# Shaping a nanobody against a DUF5606 domain-containing protein

The target, a DUF5606 domain-containing protein from Bacteroidota: MSLEKVLAISGKPGLYELLVQTRTGFIAESLADGKKSTVGLRNNVSLLSEISIYTYNEEVKLFEVFRNIAAKENNGEAISHKEDNPTLVAYFREVLPEFDEERVYVSDIKKVLNWYNIIQRRGLIAEAFSATATETEAK

The starting nanobody, numbered sequentially along its chain: QVQLVESGGGLVQAGDSLRLSCAASGRSFSQLDMGWFRQAPGKERERVASIAVEDNEIDYADSVKGRFTISRDNAKRTLYLQMNTLKPEDTAVYYCAARQFFSRFYWGQGTQVTVSS

Co-folded model of the target and the binder:
Amino acid sequence: MSLEKVLAISGKPGLYELLVQTRTGFIAESLADGKKSTVGLRNNVSLLSEISIYTYNEEVKLFEVFRNIAAKENNGEAISHKEDNPTLVAYFREVLPEFDEERVYVSDIKKVLNWYNIIQRRGLIAEAFSATATETEAK
Amino acid sequence: QVQLVESGGGLVQAGDSLRLSCAASGRSFSQLDMGWFRQAPGKERERVASIAVEDNEIDYADSVKGRFTISRDNAKRTLYLQMNTLKPEDTAVYYCAARQFFSRFYWGQGTQVTVSS
Repeated sequence: MSLEKVLAISGKPGLYELLVQTRTGFIAESLADGKKSTVGLRNNVSLLSEISIYTYNEEVKLFEVFRNIAAKENNGEAISHKEDNPTLVAYFREVLPEFDEERVYVSDIKKVLNWYNIIQRRGLIAEAFSATATETEAK
Repeated sequence: QVQLVESGGGLVQAGDSLRLSCAASGRSFSQLDMGWFRQAPGKERERVASIAVEDNEIDYADSVKGRFTISRDNAKRTLYLQMNTLKPEDTAVYYCAARQFFSRFYWGQGTQVTVSS
């Protein structure tokens, strides 16, 4: 499974794998239970590969934030997204010190940590960083 | 695509209350993160209150905690801001904002709130 095909759907918990792109929408598979479903063009859908996080300077790609978490945790799990808000904010400051605290909601931080842990529990963190980091560093 | 229209602004005296409304049109109102921002003359736009889709998590700027209450009514596709115990420093143009996840905010055109001392 490629992280480039991983979706978040607004209002739906968890993450999904894009299986088939159709003229009217998508067929996606839940990473939680493997169930396939049709997702229409009217759904608020985002590819994780295209998400960026606001900072006071330039936006940073979500996968770069995941790389920072992976480095901090030695490819292990991040803290739970269920921690209290001050703990979550302090953790995120360590991971992305310049994040824009006016535009980045605590709920965004919770999403980032939850999504990282879903991907990490699927064994995809080491695989994704090894392949992506090798290609980037070879340049 | 989302269109946002604020209403309920006006001129009030310190200590008064005011309720702002934001009517949303377009898709998926219940699936958008929403919030209120404000911009006073000569200042940058700042977040006042937010309500996230997941868990209906609500967050407030420290300057308004205990005085302002954000809520939404999905059936009416409307976001609200109840502003109590208004102070002159609350004077600003108030903007309704919505977004899908980390996407750029959709903004309303704003409604003026002026609090005289």

All structures and outcomes here are computed predictions, with nothing measured by experiment.

## The CDR3 and CDR1 loops

Q: How does F105M affect the predicted thermodynamic favourability of binding?

A: It goes down, so the starting design remains the template, the best design so far on which each candidate is built. The binder's Phe105, in CDR3, rests against target Tyr105. With methionine, the model finds no reliable binding arrangement. A flexible chain is probably a poor substitute where one aromatic ring meets another.

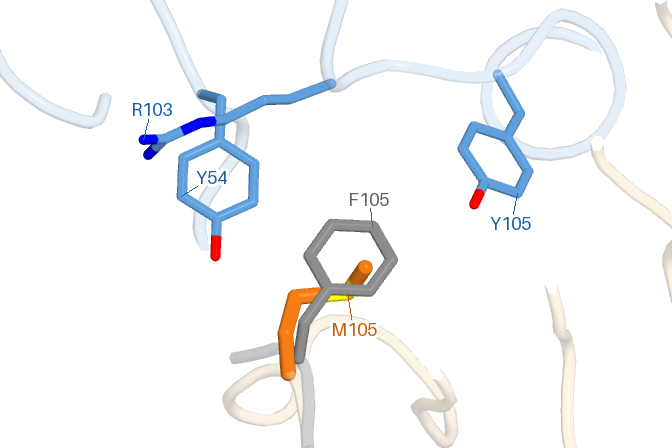
F105M laid onto the template's pose near target Tyr54, Arg103 and Tyr105, with the old side chain gray, the new one orange and target residues blue. Here and below, any dashes link polar atoms that lie close in one sampled model; the discussion ignores those that don't recur across predictions.

Q: Does F105L make this binder stickier to the target?

A: No, it is predicted to be less sticky, and Phe105 stays. Leucine is hydrophobic too, yet this candidate also cannot be placed with confidence. The two results suggest that the surface around target Tyr105 favours a broad, flat ring.

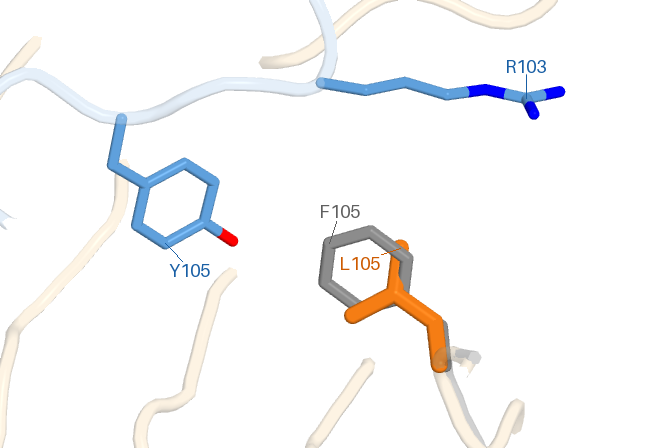
F105L laid onto the template's pose beside target Arg103 and Tyr105.

Q: Suppose someone swaps in Q31D. Would that be an upgrade for binding?

A: No, the prediction is more of a wash, and the template stands. In CDR1, Gln31 lies against target Ser10 and hydrogen-bonds to it through the binder's backbone. The shorter aspartate only grazes target Ser10 and Asn44, so the original contacts seem to contribute little.

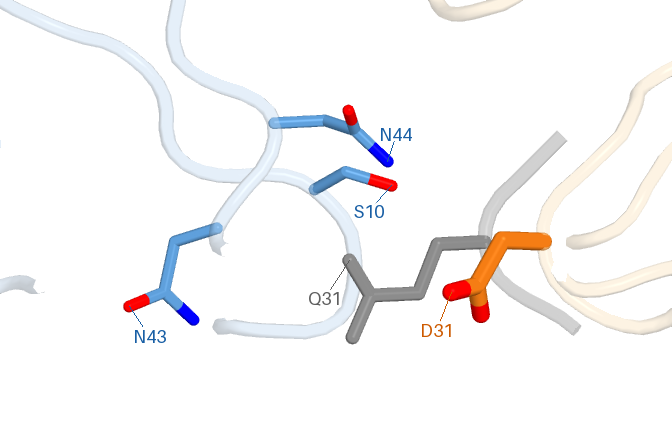
Q31D with target Ser10, Asn43 and Asn44.

Q: What does F101M do to the favourability of binding?

A: It goes up in the model, and this candidate becomes the template. Phe101 of CDR3 sits among target Ala8, Ile9, Ser10, Ser46, Lys111 and Trp115. Methionine gives up Ile9 and Ser46 but keeps the rest, while the binder's neighbouring Gln100 gains a hydrogen bond to target Asn44. A slimmer, more pliable hydrophobic side chain may let the loop settle more comfortably.

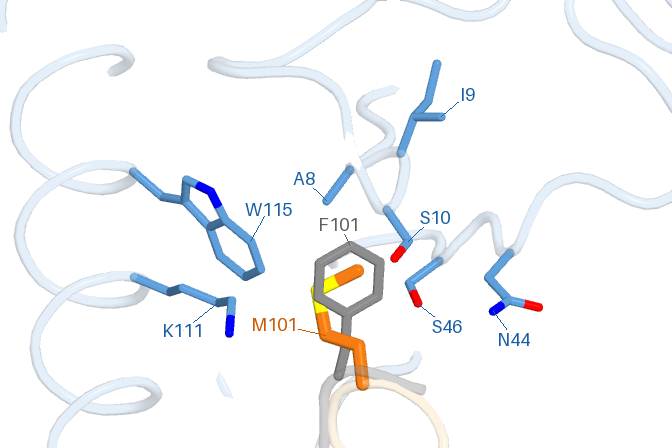
F101M among target Ala8, Ile9, Ser10, Asn44, Ser46, Lys111 and Trp115.

Q: Is the binder stickier with F102W?

A: No, it is expected to be less sticky, and the mutation is dropped. Phe102 of CDR3 occupies a largely hydrophobic pocket formed by target Ile51, Ile53, Asp108, Lys111, Val112 and Trp115. Tryptophan touches the same residues, but the hydrogen bond from binder Gln100 to target Asn44 disappears. The larger ring may crowd the pocket and nudge the loop.

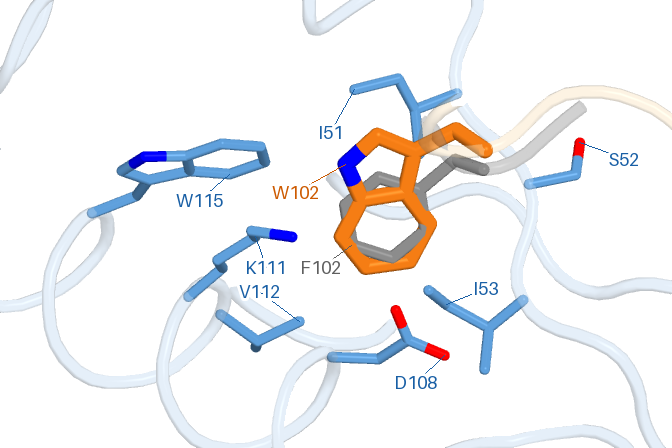
F102W with target Ile51, Ile53, Asp108, Lys111, Val112 and Trp115.

Q: Would swapping in F102R be an upgrade?

A: No, it is a large predicted downgrade, and Phe102 stays. Where phenylalanine fills the pocket, arginine leaves the model without a dependable complex. Burying a positive charge among the target's isoleucines and valine, beside its Lys111, is likely to be costly.

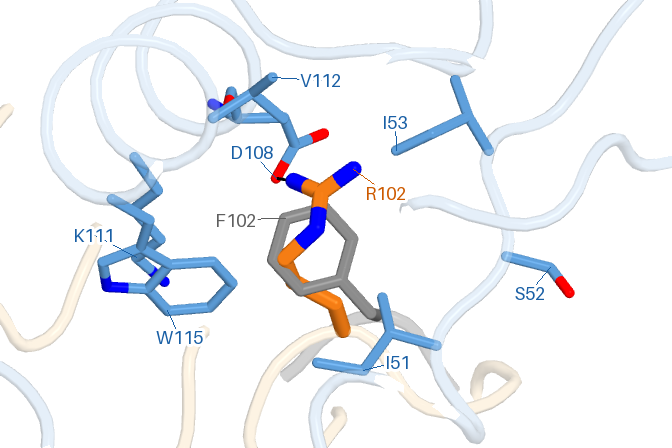
F102R with target Ile51, Ile53, Asp108, Lys111, Val112 and Trp115.

Q: How does computed binding favourability respond to S103P?

A: It falls sharply, and the template is unchanged. Ser103 of CDR3 only brushes target Tyr54, so that contact hardly explains why the proline candidate lacks a convincing pose. Proline restricts the backbone and removes its amide hydrogen, which could distort the loop right beside the binder's Phe102.

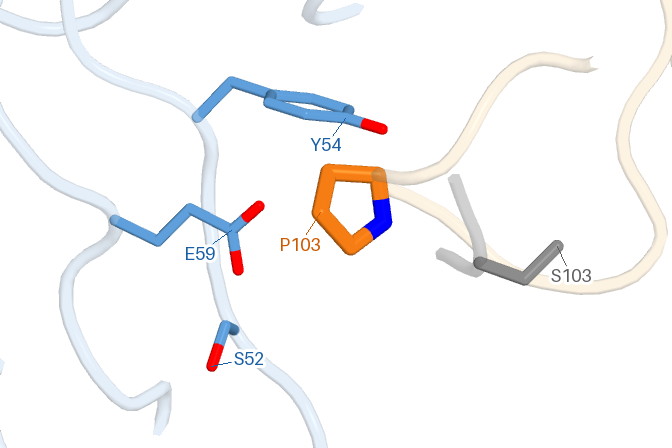
S103P laid onto the template's pose near target Ser52, Tyr54 and Glu59.

## Charged side chains across the loops

Q: Does E57K make the nanobody stickier?

A: No, it is modelled as far less sticky, so Glu57 is kept. This CDR2 glutamate forms a salt bridge with target Lys110, and with lysine no trustworthy pose emerges. Reversing the charge plausibly turns an attraction into a repulsion.

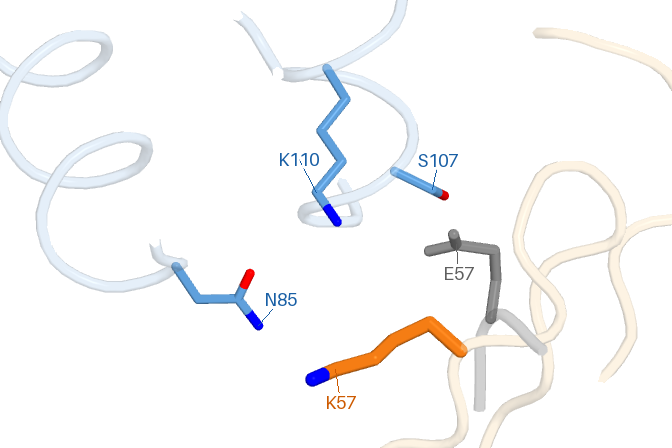
E57K with target Asn85, Ser107 and Lys110.

Q: Suppose R104Y goes in. Is that an upgrade for binding?

A: No, the prediction is a steep downgrade, and the template stands. Arg104 of CDR3 pairs with target Glu59 in the starting design, but in the current template it merely skims target Tyr54. Tyrosine leaves the binder's placement uncertain, a larger effect than so faint a contact explains.

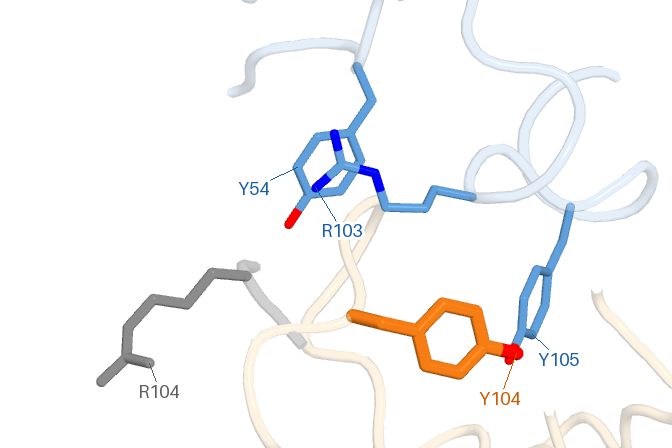
R104Y laid onto the template's pose near target Tyr54, Arg103 and Tyr105.

Q: How is the favourability of binding affected by R104G?

A: It drops steeply in the prediction, and Arg104 stays. The light touch on target Tyr54 again gives way to an unreliable complex. Since both a bulky ring and the smallest residue fare badly, arginine's charge or its influence on loop shape may be what matters.

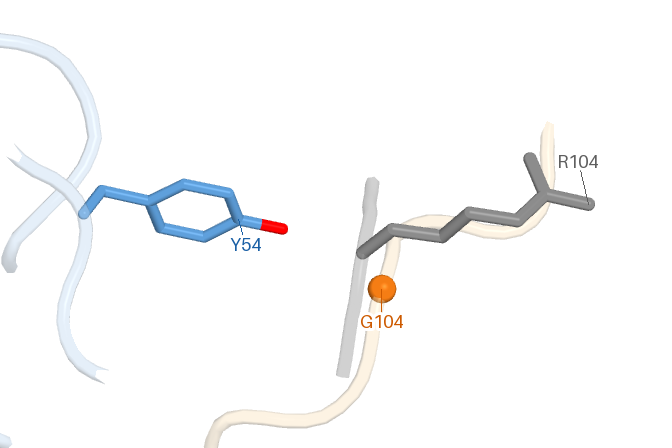
R104G beside target Tyr54.

Q: Does D33G give a stickier binder?

A: No, a far less sticky one is predicted, and it is set aside. Asp33 of CDR1 lies close to target Asp108, so removing its negative charge might look helpful, yet glycine yields no credible pose. The template's contacts do not explain this. Aspartate may support the loop or attract target Lys111, its salt-bridge partner in the starting design.

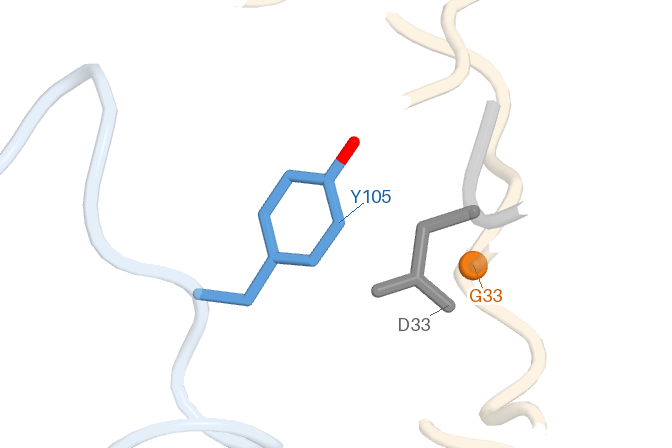
D33G near target Tyr105.

Q: Would R27Y count as an upgrade for binding?

A: No, it is computed to be a wash and is not carried forward. Arg27 of CDR1 touches target Arg42 in the starting design but has no lasting target contact in the template, and neither does tyrosine. That probably explains why such different side chains are tolerated.

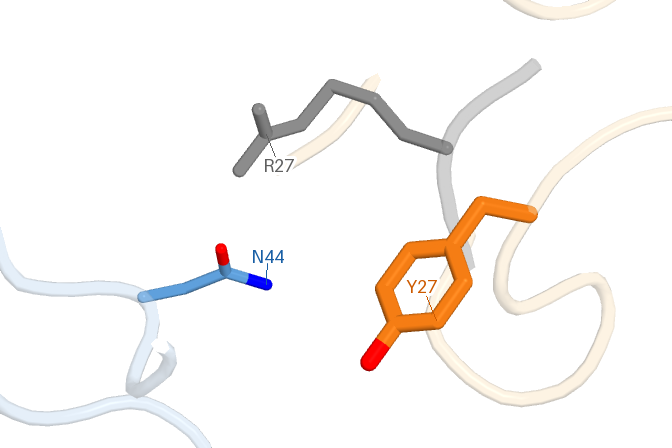
R27Y with target Asn44.

## The CDR3 tip and CDR2

Q: What happens to predicted binding favourability with F102G?

A: It goes down a long way, and Phe102 remains. Glycine removes the whole side chain from the pocket around target Ile51, Ile53, Val112 and Trp115, and the binder can no longer be docked reliably. Together with tryptophan and arginine, this suggests an anchor that must be both nonpolar and well matched in size.

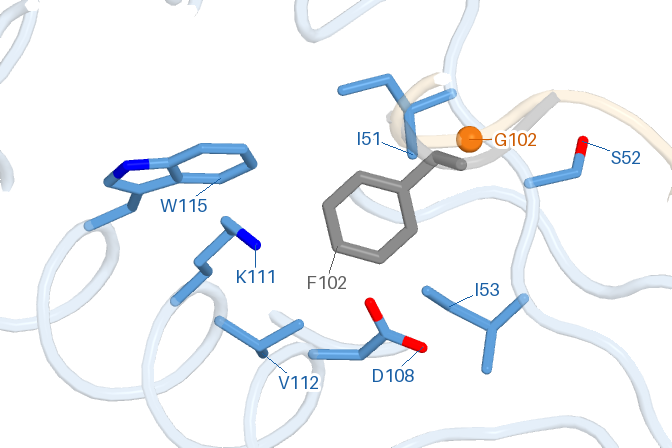
F102G laid onto the template's pose among target Ile51, Ile53, Asp108, Lys111, Val112 and Trp115.

Q: Does S103K make this binder stickier?

A: Yes, it is predicted to be stickier, and it joins F101M in the template. Serine brushes only target Tyr54, whereas lysine also reaches lightly to target Asn44, Val45 and Ser46. The binder's Gln100 loses its hydrogen bond to Asn44, so that bond appears dispensable. A long, flexible polar side chain may suit this edge, though such light contacts do not fully explain the gain.

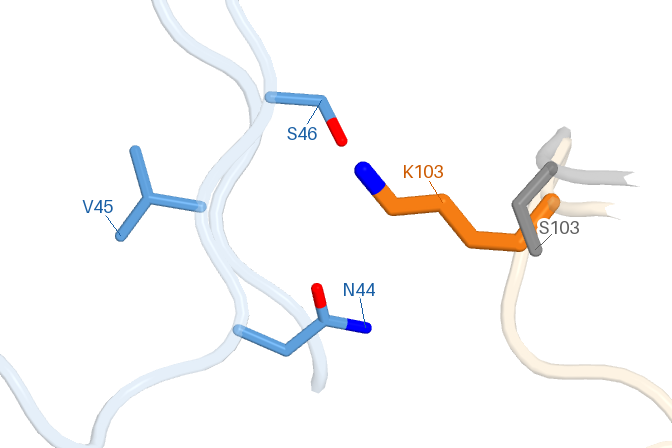
S103K with target Asn44, Val45 and Ser46.

Q: Suppose someone swaps in A52P. Would that be an upgrade?

A: Yes, a predicted upgrade, and the template takes it on. Ala52 of CDR2 scarcely reaches target Ser107, while proline sits snugly against this helix residue. The binder's Glu57 also gains close packing with its salt-bridge partner, target Lys110. Proline's ring may fill a small gap and steady CDR2 against the helix.

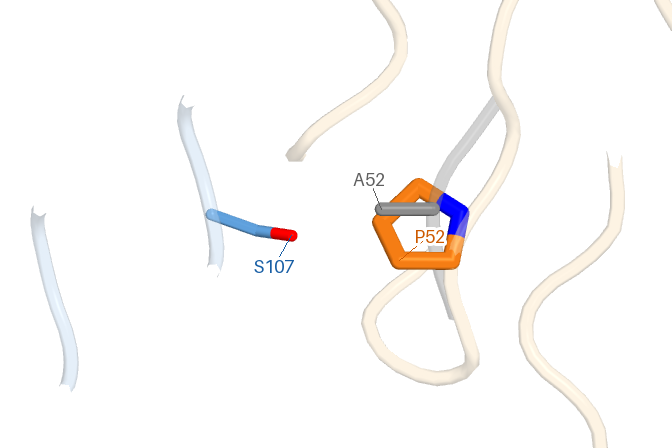
A52P beside target Ser107.

Q: How does I58T affect the thermodynamic favourability of binding?

A: It is essentially unaffected in the model, and Ile58 stays. Neither isoleucine nor threonine holds a consistent target contact at this CDR2 position, so the added polarity probably has little bearing on the interface.

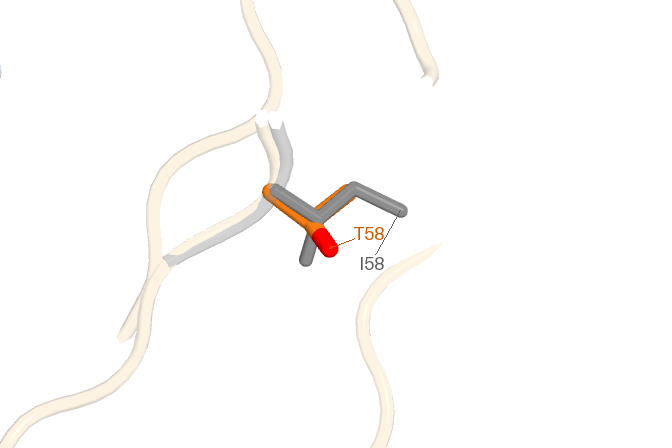
I58T, with no target residue close enough to be drawn.

Q: Is the nanobody stickier with M101L?

A: No, it is predicted to be less sticky, and Met101 is retained. At this CDR3 position methionine meets target Ala8, Ser10, Lys111 and Trp115, while leucine keeps only Lys111. The binder's Pro52, Gln100 and Phe102 also lose their packing against target Ser107, Asn44 and Lys111, respectively. Methionine's unbranched chain seems to fit this site better than either branched leucine or rigid phenylalanine.

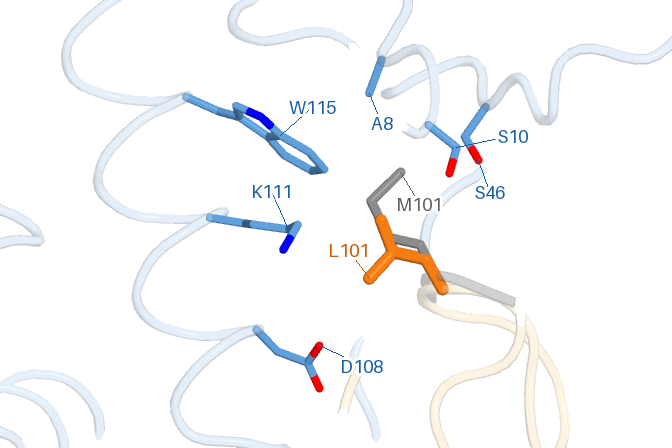
M101L among target Ala8, Ser10, Ser46, Asp108, Lys111 and Trp115.

## The whole interface

The best design carries A52P+F101M+S103K: QVQLVESGGGLVQAGDSLRLSCAASGRSFSQLDMGWFRQAPGKERERVASIPVEDNEIDYADSVKGRFTISRDNAKRTLYLQMNTLKPEDTAVYYCAARQMFKRFYWGQGTQVTVSS

It is predicted to bind far better than the starting nanobody, although confidence in its modelled interface is only moderate.

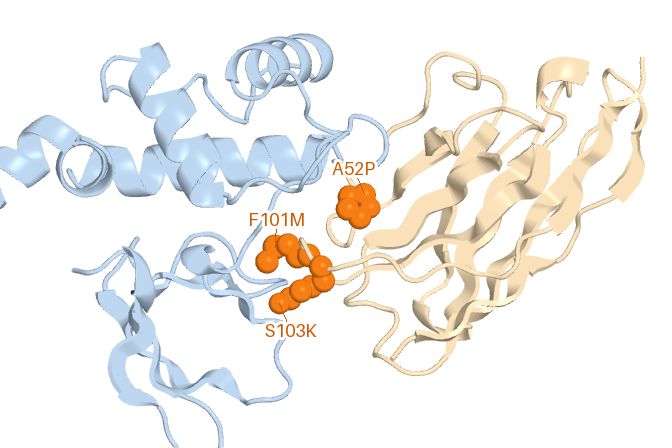
The final complex, with the target pale blue, the binder pale orange and side chains that differ from the start as orange spheres.

Against this target, the predictions favour a hydrophobic CDR3 tip with closely matched shapes. The binder's Phe102 fills the pocket lined by target Ile51, Ile53, Val112 and Trp115, and its flexible Met101 reaches target Ala8, Ser10, Lys111 and Trp115. Further along the loop, they favour lysine at 103, arginine at 104 and an aromatic ring at 105 to meet target Tyr105. In CDR2, they favour proline at 52 against target Ser107 and a negative charge at 57 facing target Lys110.

The predictions argue against enlarging, charging or removing the binder's side chain at 102, and against leucine at 101, proline at 103, an aliphatic side chain at 105 or a positive charge at 57. Binder positions 27, 31 and 58 tolerate the mutations tried, but its Asp33 and Arg104 are best kept, even though their contacts look unpromising.